# Nanobody edits against a pilus usher protein

The target was a fimbria/pilus outer membrane usher protein from Enterobacteriaceae, possibly a single domain of it. The site spanned several strands and their neighbouring loops, mixing tyrosines with polar and charged residues.

Target sequence: DFMSMSEYLDARYYGGRVGNNKEMYTITFNQQFRDIGLSLYLNYDHQTYWDRPANDRYNLTLSRYFDIGRFRNLSLSLTGYRNKYENTNDDGMYLSLSLPWGQGANLSYSATVNRYDSSQRVGYYDRLDEHSNYQLNVGSARNGANFSGYYSREGDVAQLSANASYQ

Starting nanobody (VHH) sequence: QVQLQESGGGLVQAGGSLRLSCAASGSTSGIIKVGWYRQAPGKEREQVAGITRDGKTNYADSVKGRFTISRDNDTVYLQMNSLKPEDTAVYYCAALSREDKYPWDLEDYWGQGTQVTVSS

Predicted structure:
Amino acid sequence: DFMSMSEYLDARYYGGRVGNNKEMYTITFNQQFRDIGLSLYLNYDHQTYWDRPANDRYNLTLSRYFDIGRFRNLSLSLTGYRNKYENTNDDGMYLSLSLPWGQGANLSYSATVNRYDSSQRVGYYDRLDEHSNYQLNVGSARNGANFSGYYSREGDVAQLSANASYQ
Amino acid sequence: QVQLQESGGGLVQAGGSLRLSCAASGSTSGIIKVGWYRQAPGKEREQVAGITRDGKTNYADSVKGRFTISRDNDTVYLQMNSLKPEDTAVYYCAALSREDKYPWDLEDYWGQGTQVTVSS
Repeated sequence: DFMSMSEYLDARYYGGRVGNNKEMYTITFNQQFRDIGLSLYLNYDHQTYWDRPANDRYNLTLSRYFDIGRFRNLSLSLTGYRNKYENTNDDGMYLSLSLPWGQGANLSYSATVNRYDSSQRVGYYDRLDEHSNYQLNVGSARNGANFSGYYSREGDVAQLSANASYQ
Repeated sequence: QVQLQESGGGLVQAGGSLRLSCAASGSTSGIIKVGWYRQAPGKEREQVAGITRDGKTNYADSVKGRFTISRDNDTVYLQMNSLKPEDTAVYYCAALSREDKYPWDLEDYWGQGTQVTVSS
């Protein structure tokens, strides 16, 4: 059995005039190629607004999990996308890599590119213990480098978190 | 993660001119379109002009020929000529942008608005 597929239809009404969103219609197609560990995902959104023209958003994602030597559950995703608004297309590619590390840590890399710009980001996440975790990110884009970090600790009566970023 | 700051509003006599500015900051590389909108008291907000990242422009019929939208890097301008009392409104800048994390998701960012008053 080399493939399985599913499809999904959804419609949302955002109700009221908070923000400018009105309705969103979604069509999703999923197909698995189990013999080679590959997933195909297609998505289309049609978003309408109260005070401006609608947009159409398309993406196609190919994903694969694999092992290399002693490294397990590596994942690779490649997405092509198109955002369409008033006869203007915003097309691009998005790459995501993830490497689980040790117990509860993950190293990640993502990159996006389109005709006008490119950016990339390396992140390191670590779950320090049952109640605390952190993430560090370093990225670059046309406007320069950026850094951010997040720490969270869940206590008996409250959760404590702190964030910092620089660009 | 986009911040927009409008400037250039004020009081002007009918027939006069004003130039509005919208400075974008933050994660501006994902902006697809910037638009100027206005809302007069008791009326619904309406789009006045817009400019895409490709430089394509559009205008409401009520301002065509009098208003000009333009862009210089992360700043978008609205030149308003031959102003009429009917142009009195709060003018807002809004950007449609890709999200930082998932570029196939789009998000709206709005400025706080700047008052334009045209006296007769």

All structures and binding effects here were computed rather than measured. Each mutant was made from the running best and compared with it. Numbering is sequential along each chain and follows no antibody scheme.

## Asparagine in place of Lys56

The binder's Lys56, in CDR2, only grazed target Asn87 and Thr88. The asparagine mutant was predicted to be affinity-preserving, and the running best stood. Asparagine brushed the same pair, suggesting that neither side chain contributed much.

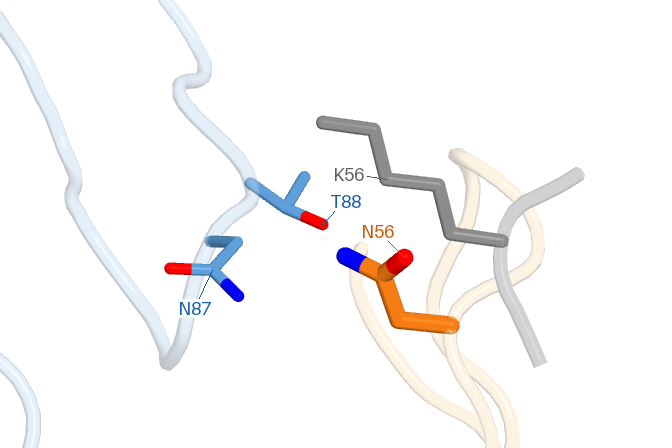
Asparagine (orange) in place of Lys56 (gray), with target Asn87 and Thr88 (blue). In every panel, a dashed line is a polar contact in that particular model; the description keeps to bonds found in a majority of the models.

## Glutamate in place of Asp108

Asp108 in the binder's CDR3 formed a salt bridge with target Arg52. Where glutamate replaced it, predicted affinity slipped. The charge was unchanged, so the extra length may have been responsible, but the complex could not be modelled reliably.

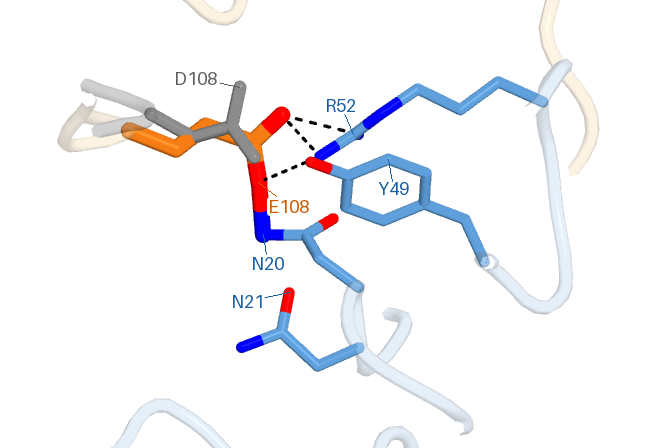
Glutamate in place of Asp108, with target Asn20, Asn21, Tyr49 and Arg52.

## Phenylalanine in place of Asp54

Asp54 in CDR2 lay against target Tyr116 and hydrogen-bonded to it. The phenylalanine mutant showed poorer predicted binding. Its placement on the target was uncertain, leaving no contacts to explain the decline.

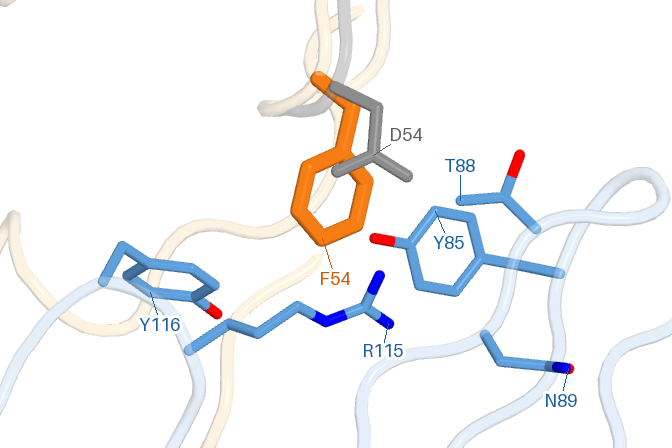
Phenylalanine in place of Asp54, with target Tyr85, Thr88, Asn89, Arg115 and Tyr116.

## Lysine in place of Thr52

The binder's Thr52, in CDR2, rested on target Thr88. The lysine mutant was predicted to bind the target better and became the running best. Lysine lay against target Tyr85 and hydrogen-bonded to Thr88 and the Glu86 backbone. Its long, amine-tipped chain probably reached partners that threonine could not, outweighing a lost hydrogen bond between binder Asp54 and target Tyr116.

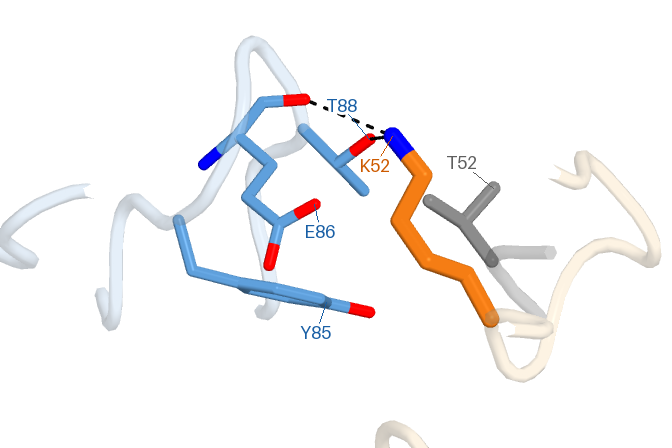
Lysine in place of Thr52, with target Tyr85, Glu86 and Thr88.

## Glutamate in place of Asp108, revisited

With Lys52 now in the binder, its Asp108 still paired with target Arg52. Glutamate was again predicted to be affinity-lowering. The salt bridge survived in this model, so the added methylene probably gave a less favourable geometry for the same charge pair.

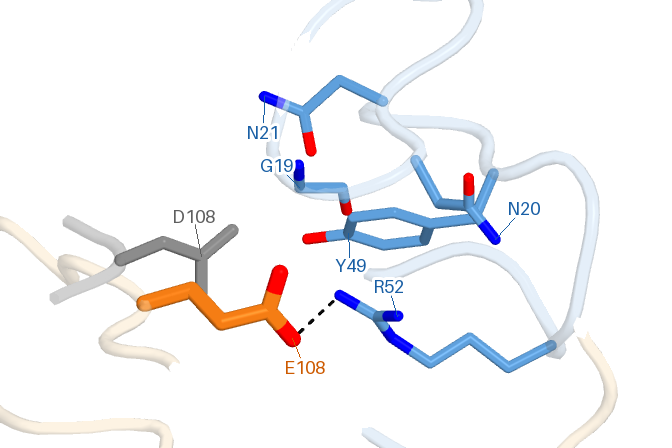
Glutamate in place of Asp108, with target Gly19, Asn20, Asn21, Tyr49 and Arg52.

## Leucine in place of Pro103

Pro103 in CDR3 sat against target Tyr81 and Tyr94, its backbone hydrogen-bonded to target Asn83. Where leucine replaced it, predicted affinity fell sharply. No dependable pose emerged. Proline restricts the backbone, and may have held the loop in a shape that fitted the tyrosines.

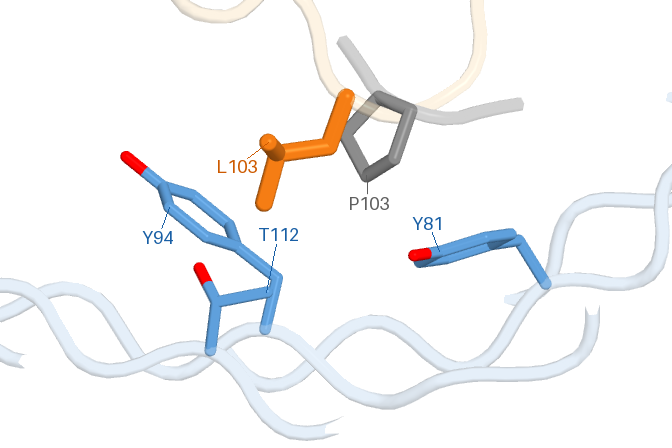
Leucine in place of Pro103, with target Tyr81, Tyr94 and Thr112.

## Histidine in place of Leu106

Leu106 in CDR3 nestled against target Asn55, Arg57 and Asn83. The histidine mutant showed far poorer predicted binding and could not be placed with confidence. A flat, polar ring perhaps fitted badly where leucine's branched chain had sat.

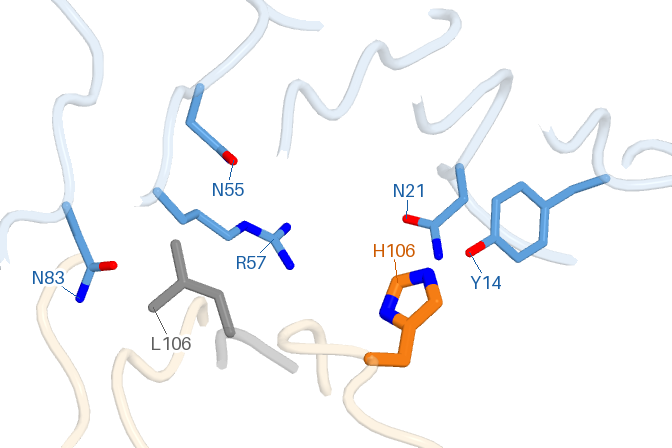
Histidine in place of Leu106, overlaid on the earlier design's pose, with target residues including Asn55, Arg57 and Asn83.

## Serine in place of Gly26

Gly26 in CDR1 scarcely reached target Gln167. The serine mutant was predicted to bind about as well and was not kept. It adopted a different pose, with serine skimming target Tyr85 and Tyr116, so the position seemed peripheral in both arrangements.

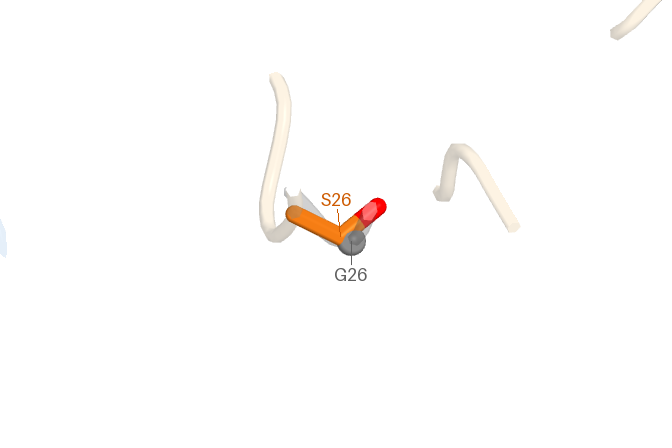
Serine in place of Gly26, with the old binder overlaid on the new pose.

## Aspartate in place of Lys33

Lys33 in CDR1 leaned on target Glu86 and formed a salt bridge with it. The aspartate mutant was predicted to be affinity-enhancing, and the edit joined Lys52 in the running best. Aspartate paired with target Arg52 and lay against Tyr85, although it sat near the like-charged Glu86. The binder's Lys52 formed a salt bridge with that glutamate, which may have eased the repulsion while giving both target charges a partner.

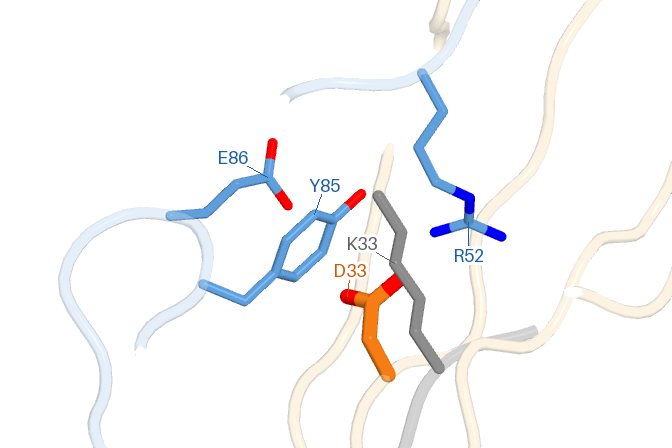
Aspartate in place of Lys33, with target Arg52, Tyr85 and Glu86.

## Leucine in place of Ser27

Ser27 in CDR1 hydrogen-bonded to target Gln167. Where leucine replaced it, predicted affinity dropped steeply. Leucine hardly met that glutamine, and contacts elsewhere with target Asp51, Arg52 and Asp90 disappeared, suggesting a disturbance that spread beyond the edit.

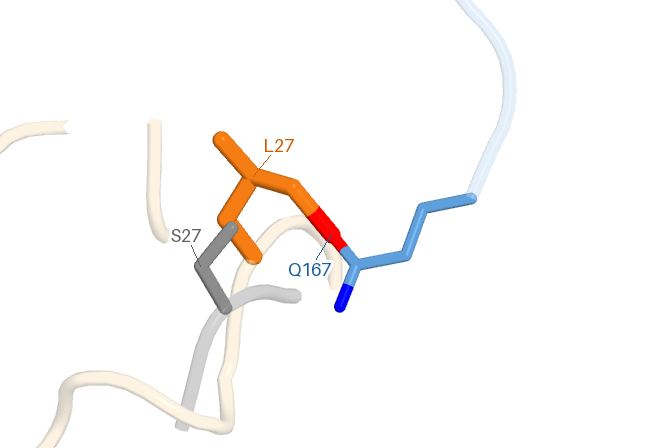
Leucine in place of Ser27, with target Gln167.

## Histidine in place of Lys56

The binder's Lys56 made only glancing contact with target Thr88. The histidine mutant showed essentially unchanged predicted binding and was not carried forward. Its ring settled against that threonine without evident benefit, again pointing to a tolerant position.

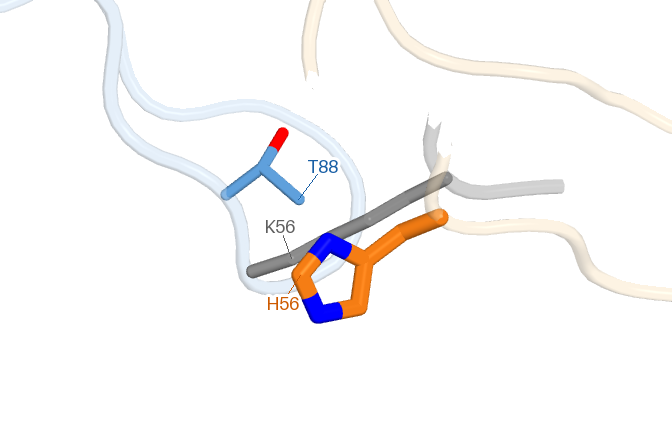
Histidine in place of Lys56, with target Thr88.

## Phenylalanine in place of Leu96

Leu96 in CDR3 pressed against target Arg52 and Tyr85. The phenylalanine mutant was predicted to bind the target far worse. The ring kept both partners and added target Tyr49, but binder Ser27, Tyr37 and Arg45 each lost a contact. Its bulk probably displaced other parts of the interface.

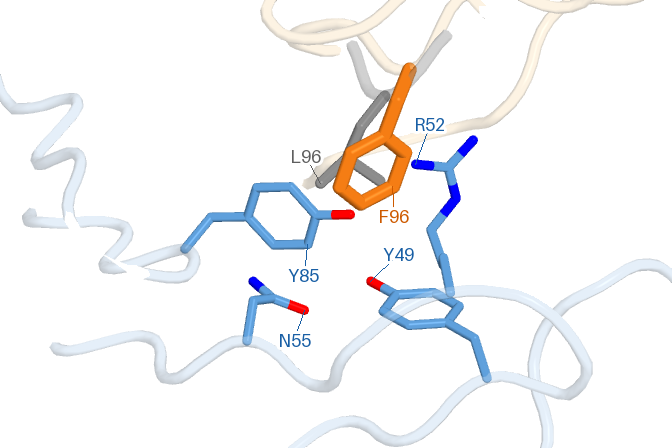
Phenylalanine in place of Leu96, with target Tyr49, Arg52, Asn55 and Tyr85.

## Arginine in place of Ser27

The binder's Ser27 had its hydrogen bond to target Gln167. Arginine there was predicted to be affinity-preserving, and the running best stood. Arginine found no stable partner, while binder Asp100 gained a salt bridge with target Arg121. The serine's bond thus appeared dispensable, and its loss alone could not explain the leucine result.

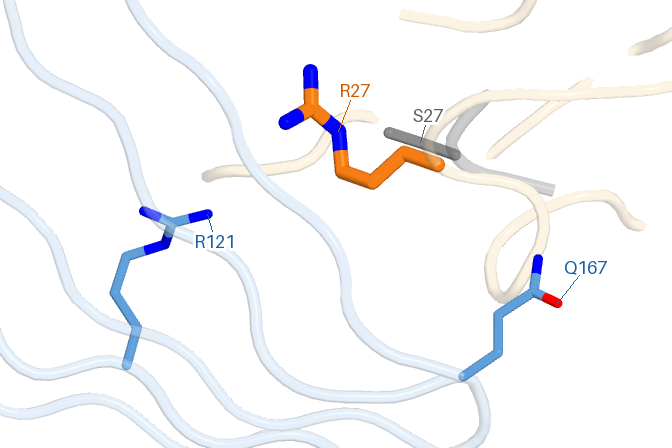
Arginine in place of Ser27, with target Arg121 and Gln167.

## Tyrosine in place of Leu106

The binder's Leu106 touched target Asn55, Arg57 and Asn83. Where tyrosine replaced it, predicted affinity plunged. Tyrosine hydrogen-bonded to target Asp90 but left Arg57, and framework Gln47 lost its hold on target Pro53 and Glu86. As with histidine, a ring seemed the wrong shape for this space.

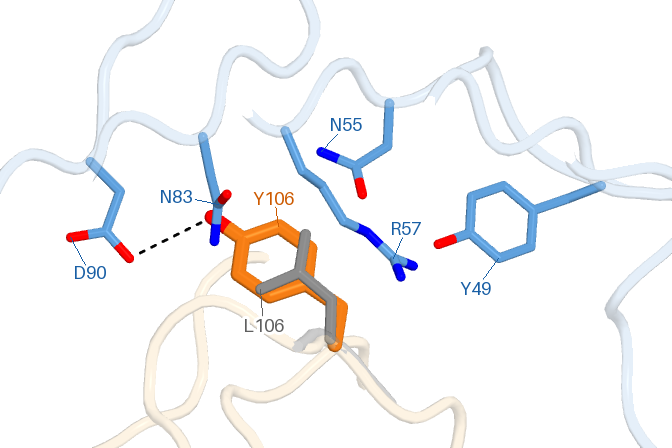
Tyrosine in place of Leu106, with target Tyr49, Asn55, Arg57, Asn83 and Asp90.

## Serine in place of Lys101

Lys101 in CDR3 hydrogen-bonded through its backbone to target Tyr94. The serine mutant showed much the same predicted binding and was not kept. Serine only brushed that tyrosine and a few other contacts lapsed, so the lysine side chain probably mattered little.

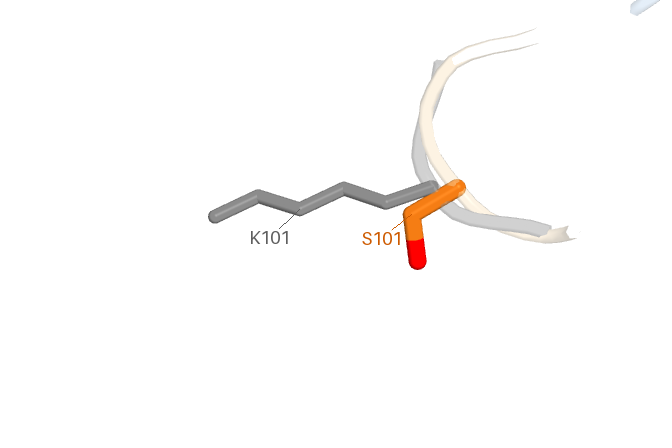
Serine in place of Lys101.

## Leucine in place of Ala94

The binder's Ala94, in CDR3, lay just within reach of target Arg52. The leucine mutant was predicted to bind the target worse. Leucine made fuller contact with the arginine, which lost its salt bridge to binder Asp33. The added bulk may have crowded that pair apart.

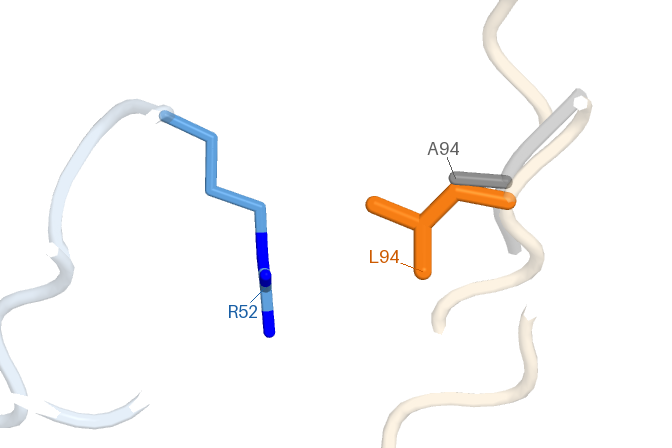
Leucine in place of Ala94, with target Arg52.

## Valine in place of Leu96

The binder's Leu96 rested on target Arg52 and Tyr85. Valine there was predicted to be affinity-lowering. It touched both, but the salt bridge from binder Asp33 to target Arg52 vanished, as did contacts with target Tyr49 and Glu86. Given the phenylalanine result, leucine's size and shape seemed to keep the surrounding residues aligned.

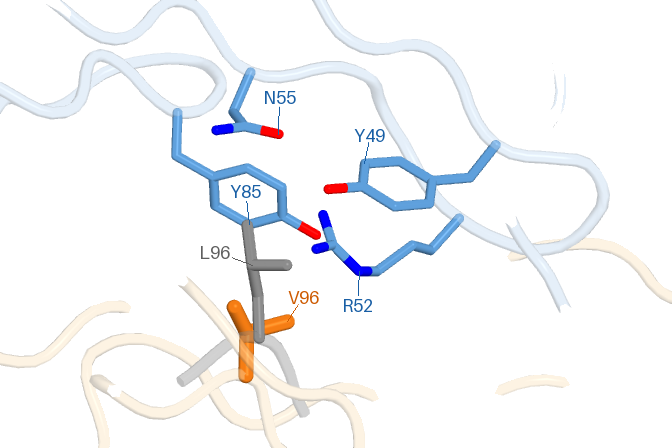
Valine in place of Leu96, with target Tyr49, Arg52, Asn55 and Tyr85.

## Valine in place of Ile32

Ile32 in CDR1 sat against target Asp90. Where valine replaced it, predicted affinity fell a long way. Valine kept that contact and also met target Tyr85, adding a backbone hydrogen bond, while binder Ser27, Tyr37 and Gln47 each lost a contact. These shifts did not clearly explain so large a drop.

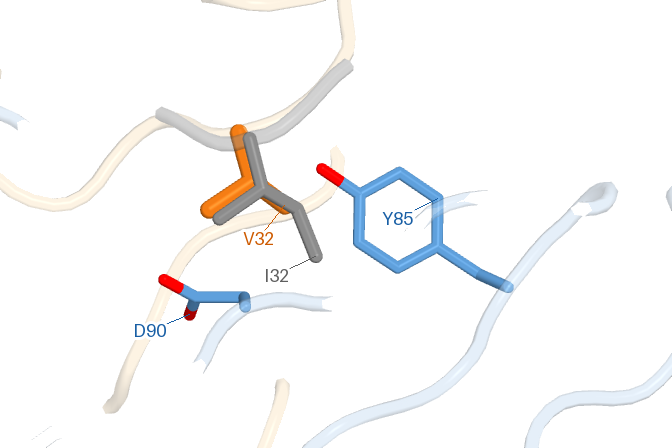
Valine in place of Ile32, with target Tyr85 and Asp90.

## Lysine in place of Thr52 with aspartate in place of Lys33

The best design overall carried these two edits. It was predicted to bind far better than the starting nanobody, and its interface was modelled with confidence.

Final sequence: QVQLQESGGGLVQAGGSLRLSCAASGSTSGIIDVGWYRQAPGKEREQVAGIKRDGKTNYADSVKGRFTISRDNDTVYLQMNSLKPEDTAVYYCAALSREDKYPWDLEDYWGQGTQVTVSS

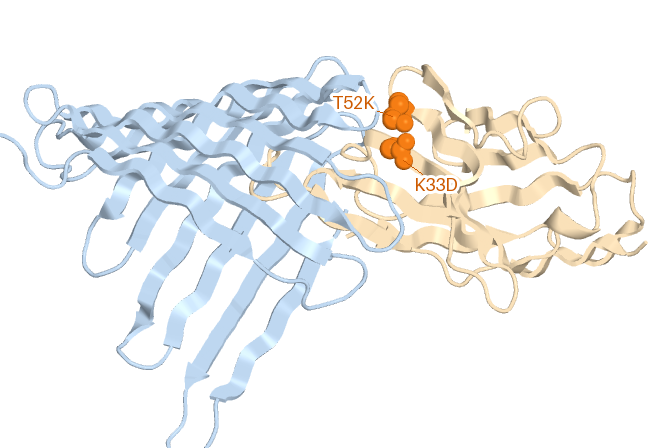
The final complex, with the target pale blue, the binder pale orange, and the binder's Asp33 and Lys52 side chains as orange spheres.

## What the target wanted from a binder

The predictions favoured complementary charges at the target's loops. Aspartates at binder positions 33 and 108 paired with target Arg52, and a long, positive lysine at binder position 52 reached target Tyr85, Glu86 and Thr88.

Elsewhere they favoured closely fitted nonpolar side chains on the binder: Pro103 against the target's tyrosines, leucines at 96 and 106, isoleucine at 32 and a small alanine at 94. Binder Trp104 lay on the target's strands and binder Arg98 paired with target Asp90 and Asp117, but neither was edited, so their importance remained untested.

The edits to avoid, by these predictions, were rings at binder positions 54, 96 and 106, valine at 32 or 96, leucine at 27, 94 or 103, and glutamate at 108. Positions 26, 56 and 101 tolerated what was tried, as did 27 with arginine. A new contact at the edited residue was a poor guide by itself, since several mutants gained one while losing others across the interface.